User: The target is subunit F of the V-type ATP synthase from Thermoplasmata.

Target sequence: MKVGVIGDEDTIALLKLAGASKFASNIEKFDEMVRDEELAILVITDEFAEKLREKIVMHRLQKEFPFIVEIPGKKKVEKEDTIKKIIVRAVGVEVG

Starting nanobody, numbered sequentially along its chain: QVQLVESGGGLVQTGGSLRLSCAASGRISSNYMMGWFRQAPGKEREFVSSIGWSSGNTFYANSVKGRFTISRDNAKNTVYLQMNSLKAEDTAVYYCAAIDLYKVIIGGSTSDAYWGQGTQVTVSS

A model of the two together, with the target as the first chain:
């Protein structure tokens, strides 16, 4: 069971430290990565996810694995808002 | 709200062709993908083909690539599925769907999608 990442180099470096095992910094690798039967999770940063929006939807509609998780990248996403959303999902209460 | 009405289903022999239409009432925003799913008796509903409403990008399940062609006419609010070289395995109820690209969650749930009533396609040998 492995974790893949498509994102900017800084996000890749962080997730590599957390144990991710496959990486790409370009959208052209998406098709290859979703076909890897050893991947359970594919993390995609939001900037890359917007370029891949239709492909992500297509994958979700046809396959169970890898689970595609979208996270904020380095640009134009407030990390506090993302953390608040994660907290709300975990506890079921808006944190403001 | 969006209502979807399919038409064009029917009985056809193996190797034959059918053209399905899906007319939408109401506005379809640029965030939507229009598409076709099918469900054969005793099986789960499966993806067939889709087209980005704004982008025009098309997608196909492997089982239909090269045989089916999806297209859209934005002015008529209509999506078409041209089905050629039909096989017995294509027998199913075909459903049109309007899927918000930002509401397809992990696991492929489309709880906020709009669905048509379905049209039967039967391919006899």
């Amino acid at each position: 069971m492995k974790v893949g990442v498509i994102g900017d180099e800084d996000t890749i470096a962080l997730l590599k430290l957390a144990g991710a095992s496959k990486f790409a910094s370009n959208i052209e690798k998406f098709d290859e990565m979703v076909r890897d039967e050893e991947l359970a999770i594919l993390v995609i940063t939001d900037e890359f996810a917007e370029k891949l929006r239709e492909k992500i939807v297509m994958h979700r509609l046809q396959k169970e694995f890898p689970f595609i998780v979208e996270i904020p990248g380095k640009k134009k996403v407030e990390k506090e808002d993302t953390i608040k959303k994660i907290i709300v999902r975990a506890v079921g209460v808006e944190v403001g | 709200q969006v209502q979807l009405v399919e038409s064009g289903g029917g009985l056809v022999q193996t190797g034959g062709s059918l053209r399905l239409s899906c007319a939408a009432s109401g506005r379809i925003s640029s965030n939507y993908m229009m598409g076709w799913f099918r469900q054969a008796p005793g099986k789960e509903r499966e993806f067939v083909s889709s087209i980005g409403w704004s982008s025009g990008n098309t997608f196909y399940a492997n089982s239909v690539k090269g045989r089916f062609t999806i297209s859209r006419d934005n002015a008529k609010n209509t999506v078409y599925l041209q089905m050629n070289s039909l096989k017995a395995e294509d027998t199913a109820v075909y459903y049109c769907a309007a899927i918000d690209l930002y509401k397809v969650i992990i696991g492929g749930s489309t709880s906020d999608a709009y669905w048509g009533q379905g049209t039967q396609v039967t391919v006899s040998s």

Expert: All structures and binding effects here are predicted; none are measured.

User: Would the nanobody bind better or worse after p.Ser55His + p.Tyr102Lys?

Expert: Far worse, the prediction says, with no reliable bound pose. In the starting design, Ser55 in CDR2 hydrogen-bonds to target Glu54, while Tyr102 in CDR3 hydrogen-bonds to target Glu50 and lies against it and target Arg53. Lysine might suit the glutamate but be repelled by the arginine, though either substitution could be responsible.

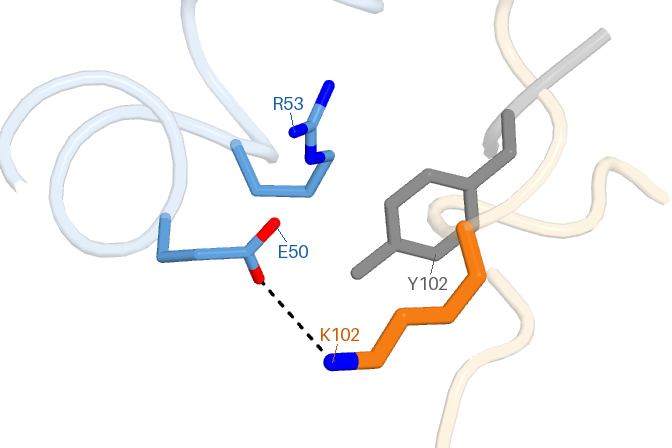
Binder p.Tyr102Lys near target Glu50 and Arg53, with the old side chain gray, the new one orange and target residues blue. Throughout, dashed lines are the polar contacts of just the one model drawn; the description keeps to bonds found in a majority of the models.

User: Does p.Gly52Asn + p.Phe59Tyr do anything to binding at all?

Expert: Yes, it is predicted to weaken it greatly, and no dependable complex emerges. Both positions are in CDR2, where Gly52 grazes target Glu54 and Phe59 rests on target Glu54, Lys55 and Met58. A new side chain or an extra hydroxyl may crowd this patch.

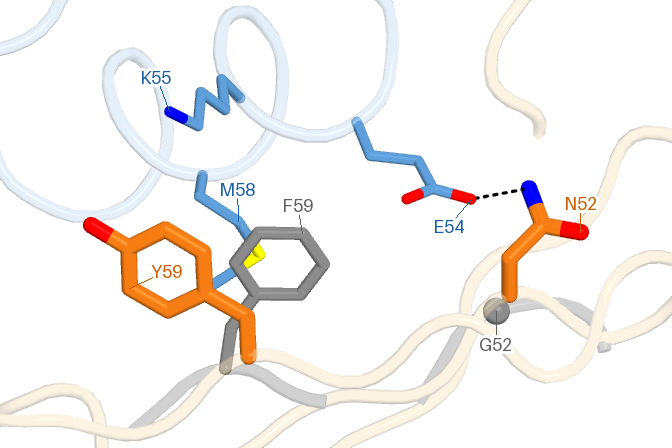
Binder p.Gly52Asn and p.Phe59Tyr near target Glu54, Lys55 and Met58.

User: Is p.Met33Phe + p.Asn57Phe + p.Ile105Thr + p.Ile106Pro an upgrade or a downgrade?

Expert: A predicted upgrade, and it becomes the current lead. In CDR1, Met33 touches target Met58, whereas Phe33 also covers target Val57 and Leu61, a hydrophobic helix face suited to a ring. Phe57 in CDR2 trades a hydrogen bond to target Glu54 for packing against it.

In CDR3, Pro106 keeps the contact with target Phe67 and adds target Arg60, which position 105 still only brushes. Binder Val104 loses its backbone hydrogen bond to that arginine. Broader packing plausibly outweighs the lost bonds, but no one substitution can take the credit.

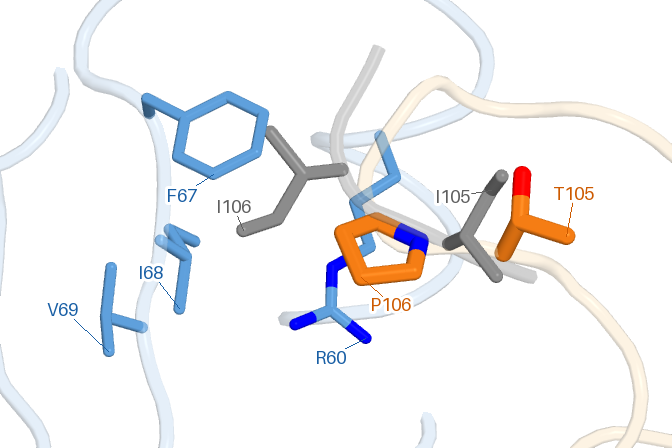
Binder p.Ile105Thr and p.Ile106Pro near target Arg60, Phe67, Ile68 and Val69.

User: True or false: with p.Thr58Tyr + p.Phe59Gly, the nanobody binds less well than the current lead.

Expert: False; it is predicted to bind better, so both substitutions carry forward. Tyr58 gains only a light touch on target Met58, and Gly59 gives up most of the old ring's contacts. However, binder Phe57 now extends to target Lys55 and Met58, and binder Phe33 to target Glu54. Although binder Ser50 loosens from target Met58, removing one ring seems to let two others settle in.

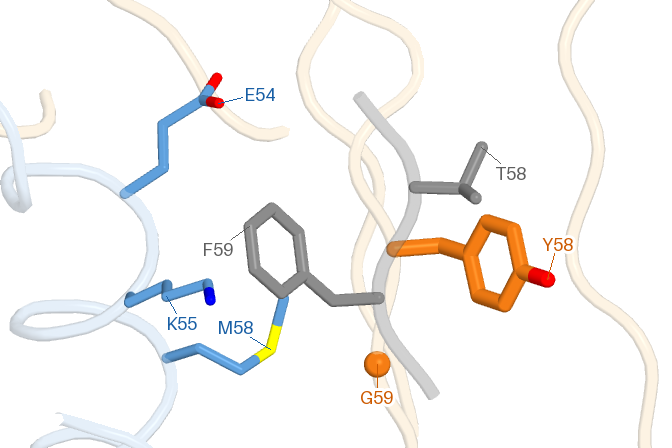
Binder p.Thr58Tyr and p.Phe59Gly near target Glu54, Lys55 and Met58.

User: Does p.Phe33Tyr + p.Gly108Asn leave binding unchanged?

Expert: No, predicted binding drops sharply, leaving the pose uncertain. Phe33 sits against target Glu54, Val57, Met58 and Leu61, where a hydroxyl might be buried without a partner. Gly108 in CDR3 skims target Arg60, Leu61 and Lys63, and may have little room for a side chain.

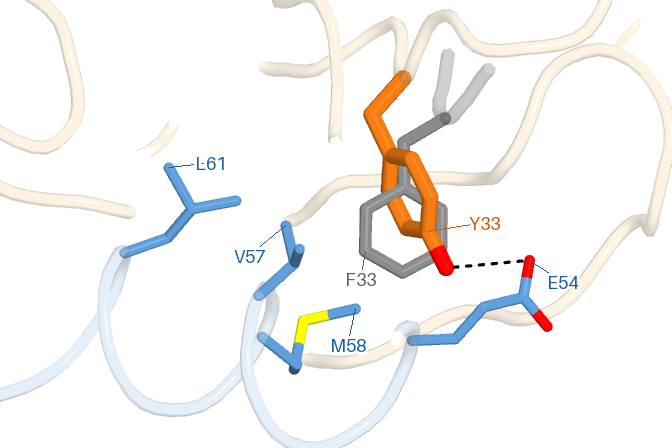
Binder p.Phe33Tyr near target Glu54, Val57, Met58 and Leu61.

User: Would p.Ser50Phe + p.Leu101Ile make the binder better?

Expert: Probably not; it looks far worse in the prediction, which finds no convincing pose. Ser50 in CDR2 lies just within reach of target Met58 and Leu61, so a ring could overfill that gap. Leu101 in CDR3 leans on target Arg53 and Val57, and isoleucine is the milder change chemically.

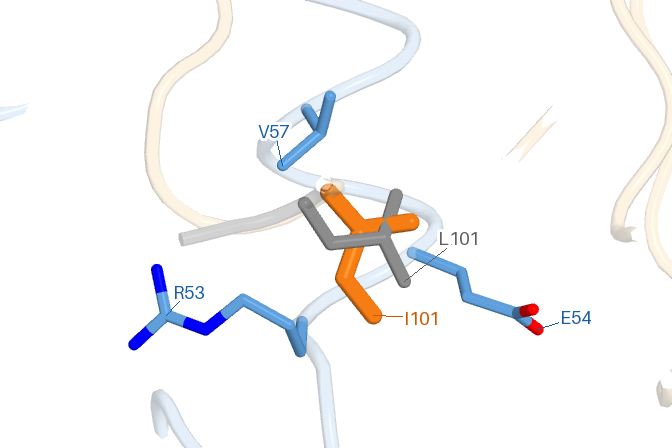
Binder p.Leu101Ile, laid onto the current lead's pose, near target Arg53, Glu54 and Val57.

User: Would it bind better or worse after p.Phe57Arg + p.Pro106Gly?

Expert: Much worse, apparently, with no trustworthy complex predicted. Arginine replaces the ring covering target Glu54, Lys55 and Met58, bringing positive charge near the lysine. Glycine removes the proline that meets target Arg60 and Phe67, and probably loosens CDR3.

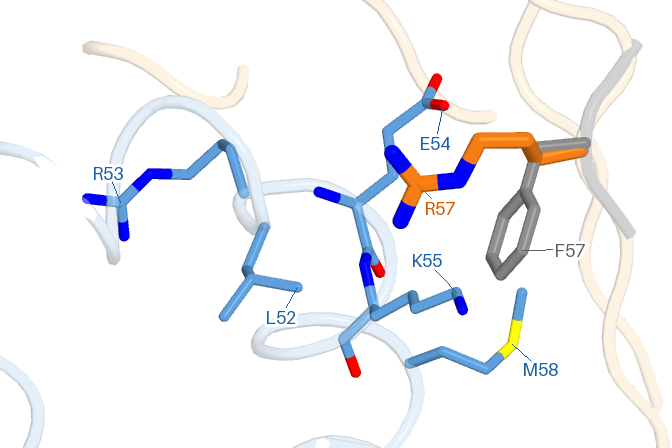
Binder p.Phe57Arg, laid onto the current lead's pose, near target Leu52, Arg53, Glu54, Lys55 and Met58.

User: Does p.Pro106Leu + p.Gly108Asp affect binding at all?

Expert: Yes, it weakens the computed binding. Leu106 only grazes target Arg60, Phe67, Ile68 and Val69, where proline fits closely against the first two. Asp108 finds no lasting partner, despite the positive charges nearby. Binder Val104 shifts from target Leu61 to Arg60, suggesting that the loop sits differently.

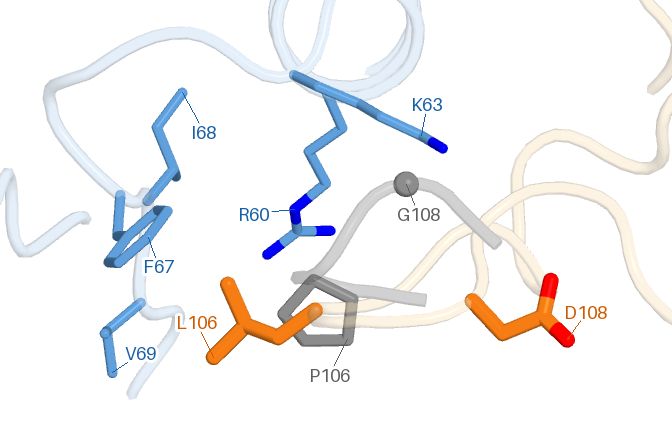
Binder p.Pro106Leu and p.Gly108Asp near target Arg60, Lys63, Phe67, Ile68 and Val69.

User: Is p.Phe33Arg + p.Gly52Asp + p.Leu101Glu + p.Gly108Arg an upgrade or a downgrade?

Expert: A large predicted downgrade, without a credible pose. Phe33 and Leu101 both cover target Val57, and burying charges there is likely costly. Asp52 could also be repelled by target Glu54, and Arg108 by target Arg60 and Lys63. These effects cannot be separated.

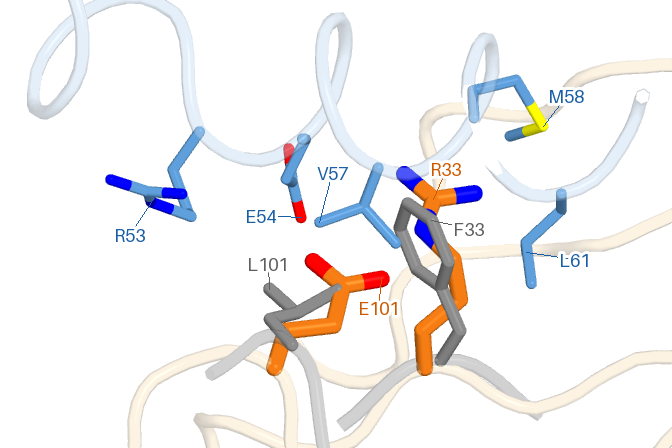
Binder p.Phe33Arg and p.Leu101Glu, laid onto the current lead's pose, near target Arg53, Glu54, Val57, Met58 and Leu61.

User: True or false: with p.Phe33Ile + p.Leu101Tyr, it binds less well than the current lead.

Expert: True, it is expected to bind less well. Ile33 keeps target Val57 and Met58 but misses Glu54 and Leu61. Tyr101 adds target Glu54 to its contacts, yet neighbouring binder Tyr102 loses its hydrogen bond to target Glu50. Hydrophobicity alone seems insufficient at 33; reach may matter too.

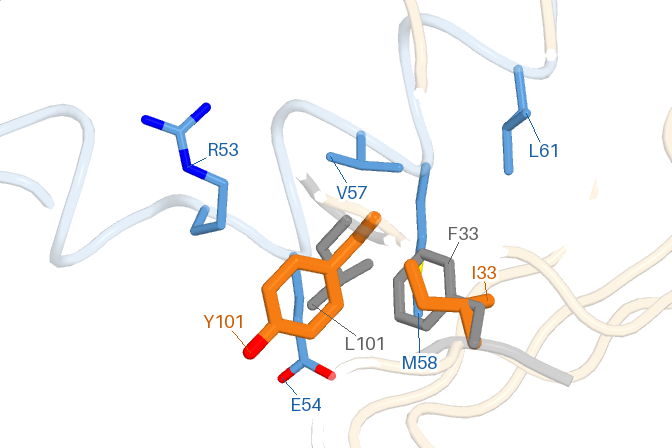
Binder p.Phe33Ile and p.Leu101Tyr near target Arg53, Glu54, Val57, Met58 and Leu61.

User: Does p.Gly59Tyr + p.Tyr102His leave binding unchanged?

Expert: No, modelled binding falls steeply. Tyr59 hydrogen-bonds to target Glu54 and presses on it and target Met58, but binder Phe33 and Phe57 both lose that glutamate, and Phe57 also loses target Lys55. The rings appear to compete for space. The shorter His102 stays on target Arg53 without bonding to target Glu50.

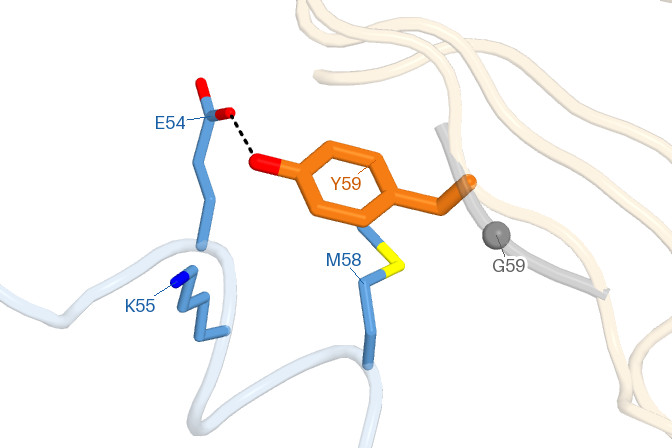
Binder p.Gly59Tyr near target Glu54, Lys55 and Met58.

User: Would p.Phe33Leu + p.Phe57Gln + p.Ile99Leu + p.Tyr102Thr improve the binder?

Expert: Probably not; predicted binding is far poorer and the pose unresolved. The design removes both rings around target Met58, reshapes the CDR3 residue touching target Leu61, and leaves position 102 probably too short to reach target Glu50. The losses may simply add up.

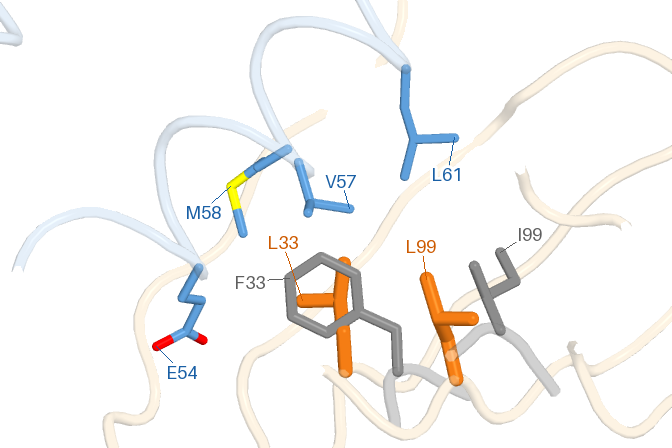
Binder p.Phe33Leu and p.Ile99Leu near target Glu54, Val57, Met58 and Leu61.

User: Is binding better or worse after p.Phe33Ser + p.Pro106Trp?

Expert: Far worse, by prediction. Little Ser33 holds none of the phenylalanine's helix contacts, and bulky Trp106 meets target Val91 instead of Arg60 and Phe67. Binder Val104 regains its backbone bond to target Arg60, and binder Phe37 picks up target Leu61, but these apparently cannot compensate.

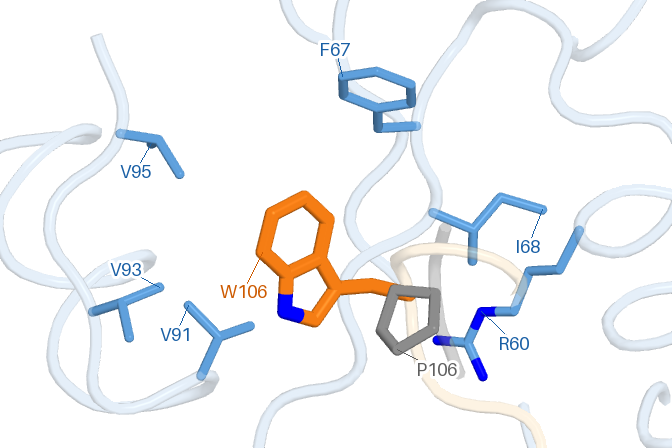
Binder p.Pro106Trp near target Arg60, Phe67, Ile68, Val91, Val93 and Val95.

User: Does p.Leu101Lys + p.Val104Asp do anything to binding?

Expert: Yes, it severely weakens predicted binding, and no pose is well supported. Leu101 covers target Arg53 and Val57, and Val104 in CDR3 covers target Val57 and Leu61. Charges probably suit this greasy patch poorly, especially a lysine beside the arginine.

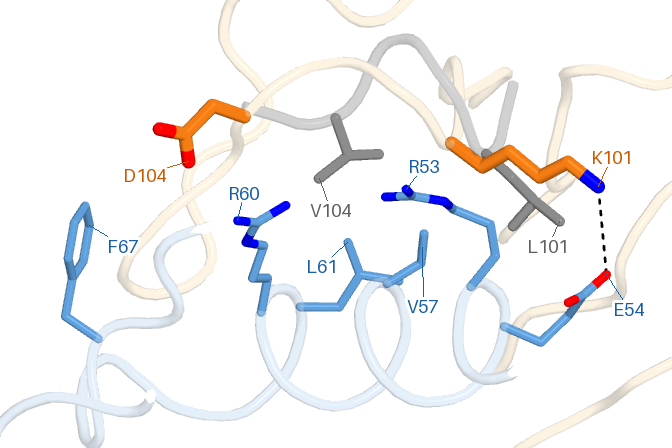
Binder p.Leu101Lys and p.Val104Asp near target Arg53, Glu54, Val57, Arg60, Leu61 and Phe67.

User: Is p.Ser50Ile + p.Ser55Gly an upgrade or a downgrade?

Expert: A major downgrade in the prediction. Ile50 sits more firmly on target Met58 than serine does, but binder Phe33 loses target Val57, Met58 and Leu61, as though pushed aside. Gly55 forfeits the hydrogen bond to target Glu54. A new backbone bond from binder Tyr60 to target Gln62 does not make up the difference.

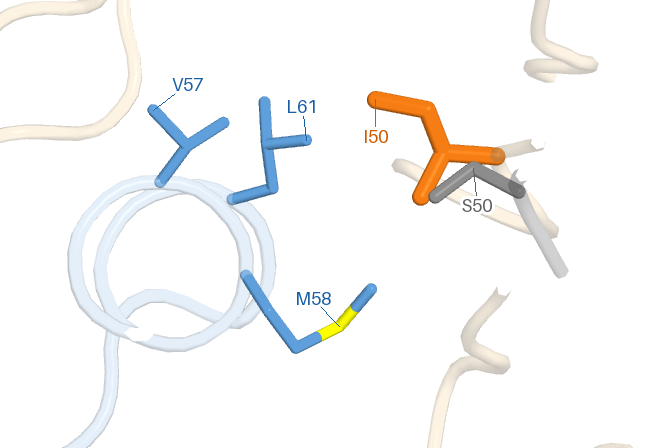
Binder p.Ser50Ile near target Val57, Met58 and Leu61.

User: True or false: with p.Phe33Met + p.Phe57Asn + p.Tyr58Thr + p.Gly59Phe, it binds less well than the current lead.

Expert: True, computed binding is weaker with these starting residues restored. Asn57 bonds to target Glu54 again and Phe59 recovers its old patch, while Thr58 loses touch. Met33 reaches only target Glu54, and binder Phe47 and Val104 both leave target Leu61. So Thr105 and Pro106, which remain, cannot alone account for the current lead's showing.

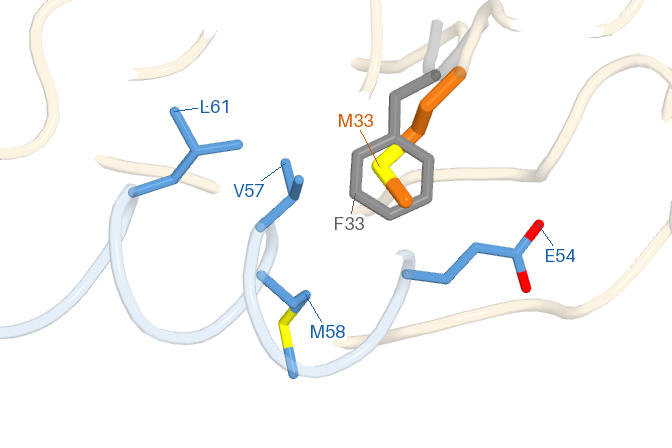
Binder p.Phe33Met near target Glu54, Val57, Met58 and Leu61.

User: Does p.Ser50Ala + p.Gly107Phe leave binding unchanged?

Expert: No, predicted binding goes up, making this the current lead. Ala50 stays small, lightly touching target Met58 and Leu61 as serine does. In CDR3, Gly107 merely skims the target, whereas Phe107 lays its ring against target Phe67 and forms a backbone hydrogen bond to target Lys63.

Binder Tyr60 gains a backbone bond to target Gln62, while binder Ile99 loosens from target Leu61. The aromatic pairing is a plausible reason for the gain, though neither substitution appears alone.

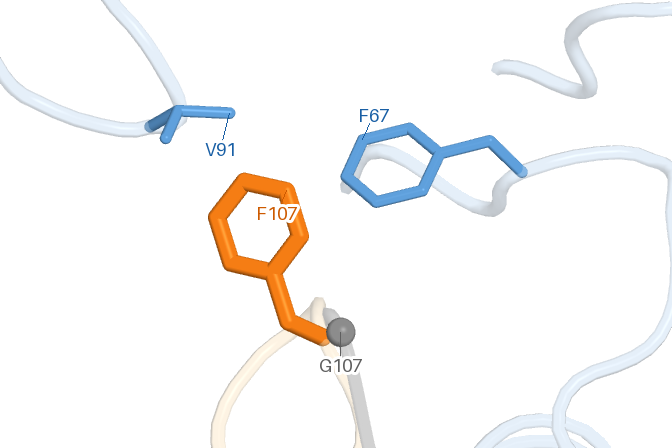
Binder p.Gly107Phe near target Phe67 and Val91.

User: Would p.Phe57Leu + p.Leu101Ile make the binder better?

Expert: Probably not; predicted binding looks about the same, and the current lead stays. Leu57 keeps target Glu54, Lys55 and Met58, and Ile101 keeps target Arg53 and Val57, so both sites seem to accept another hydrophobic shape. That also points to Phe50 as the likelier problem in the earlier design containing Ile101.

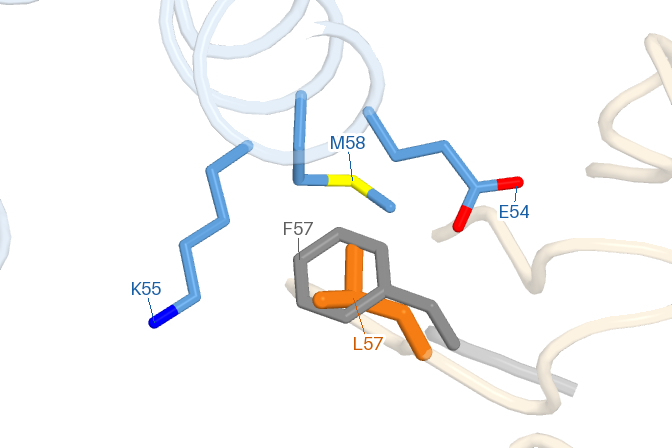
Binder p.Phe57Leu near target Glu54, Lys55 and Met58.

User: Would it bind better or worse after p.Gly59Trp + p.Ile99Glu + p.Thr105Asp + p.Ser109Val?

Expert: Much worse, according to the prediction. Trp59 presses on target Met58 and Gln62, but binder Phe33 loses target Glu54, binder Phe47 loses target Met58, and binder Tyr60 loses its backbone bond. Bulk at 59 may again disturb its neighbours. In CDR3, Glu99 and Val109 lose faint contacts with target Leu61 and Lys63 respectively, and Asp105 still only brushes target Arg60.

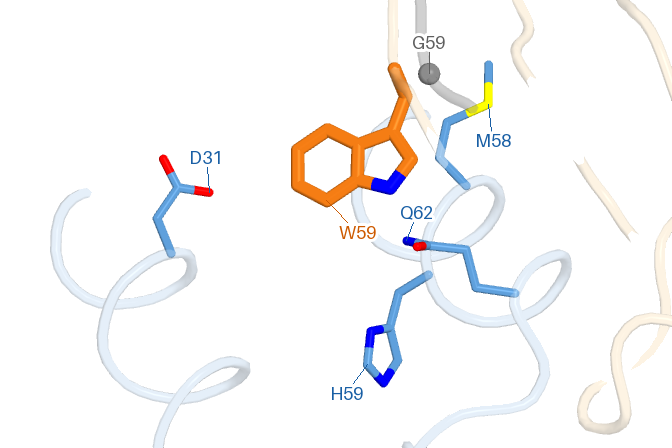
Binder p.Gly59Trp near target Asp31, Met58, His59 and Gln62.

User: Which design is best overall?

Expert: The one carrying p.Met33Phe + p.Ser50Ala + p.Asn57Phe + p.Thr58Tyr + p.Phe59Gly + p.Ile105Thr + p.Ile106Pro + p.Gly107Phe. It is predicted to bind far better than the starting nanobody, with a confidently modelled interface.

Its sequence: QVQLVESGGGLVQTGGSLRLSCAASGRISSNYFMGWFRQAPGKEREFVSAIGWSSGFYGYANSVKGRFTISRDNAKNTVYLQMNSLKAEDTAVYYCAAIDLYKVTPFGSTSDAYWGQGTQVTVSS

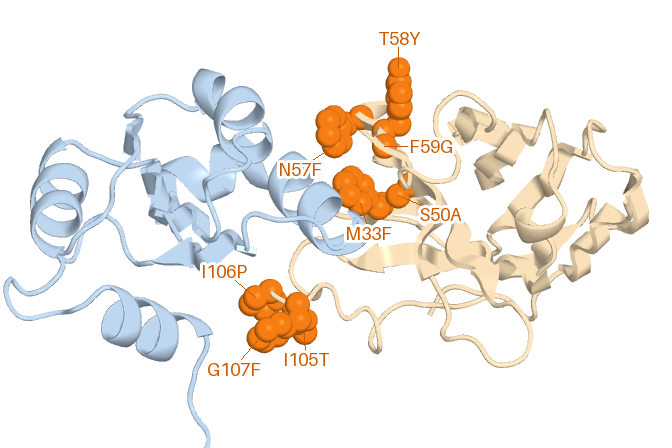
The whole final complex, with the target pale blue, the binder pale orange and side chains that differ from the start as orange spheres.

User: What does this target want from a binder?

Expert: The predictions favor hydrophobic cover over the target helix bearing Val57, Met58 and Leu61. On the binder, that means phenylalanine at 33, phenylalanine or leucine at 57, leucine or isoleucine at 101, and valine at 104, supported by framework Phe47. Binder Pro106 and Phe107 extend the cover to target Phe67.

Around this core, they favor keeping hydrogen bonds from binder Ser55 to target Glu54 and binder Tyr102 to target Glu50. Binder Tyr60, Asn62 and Phe107 add bonds to target Gln62, Glu64 and Lys63, respectively.

They also favor small binder residues at 50 and, once Phe33 and Phe57 are present, at 59, with glycine retained at 52 and 108. Since substitutions come in groups, individual preferences remain inferences. The things to avoid appear to be charges on the hydrophobic face, smaller or polar replacements for binder Phe33, and bulk that gains one contact by displacing a well-seated neighbour.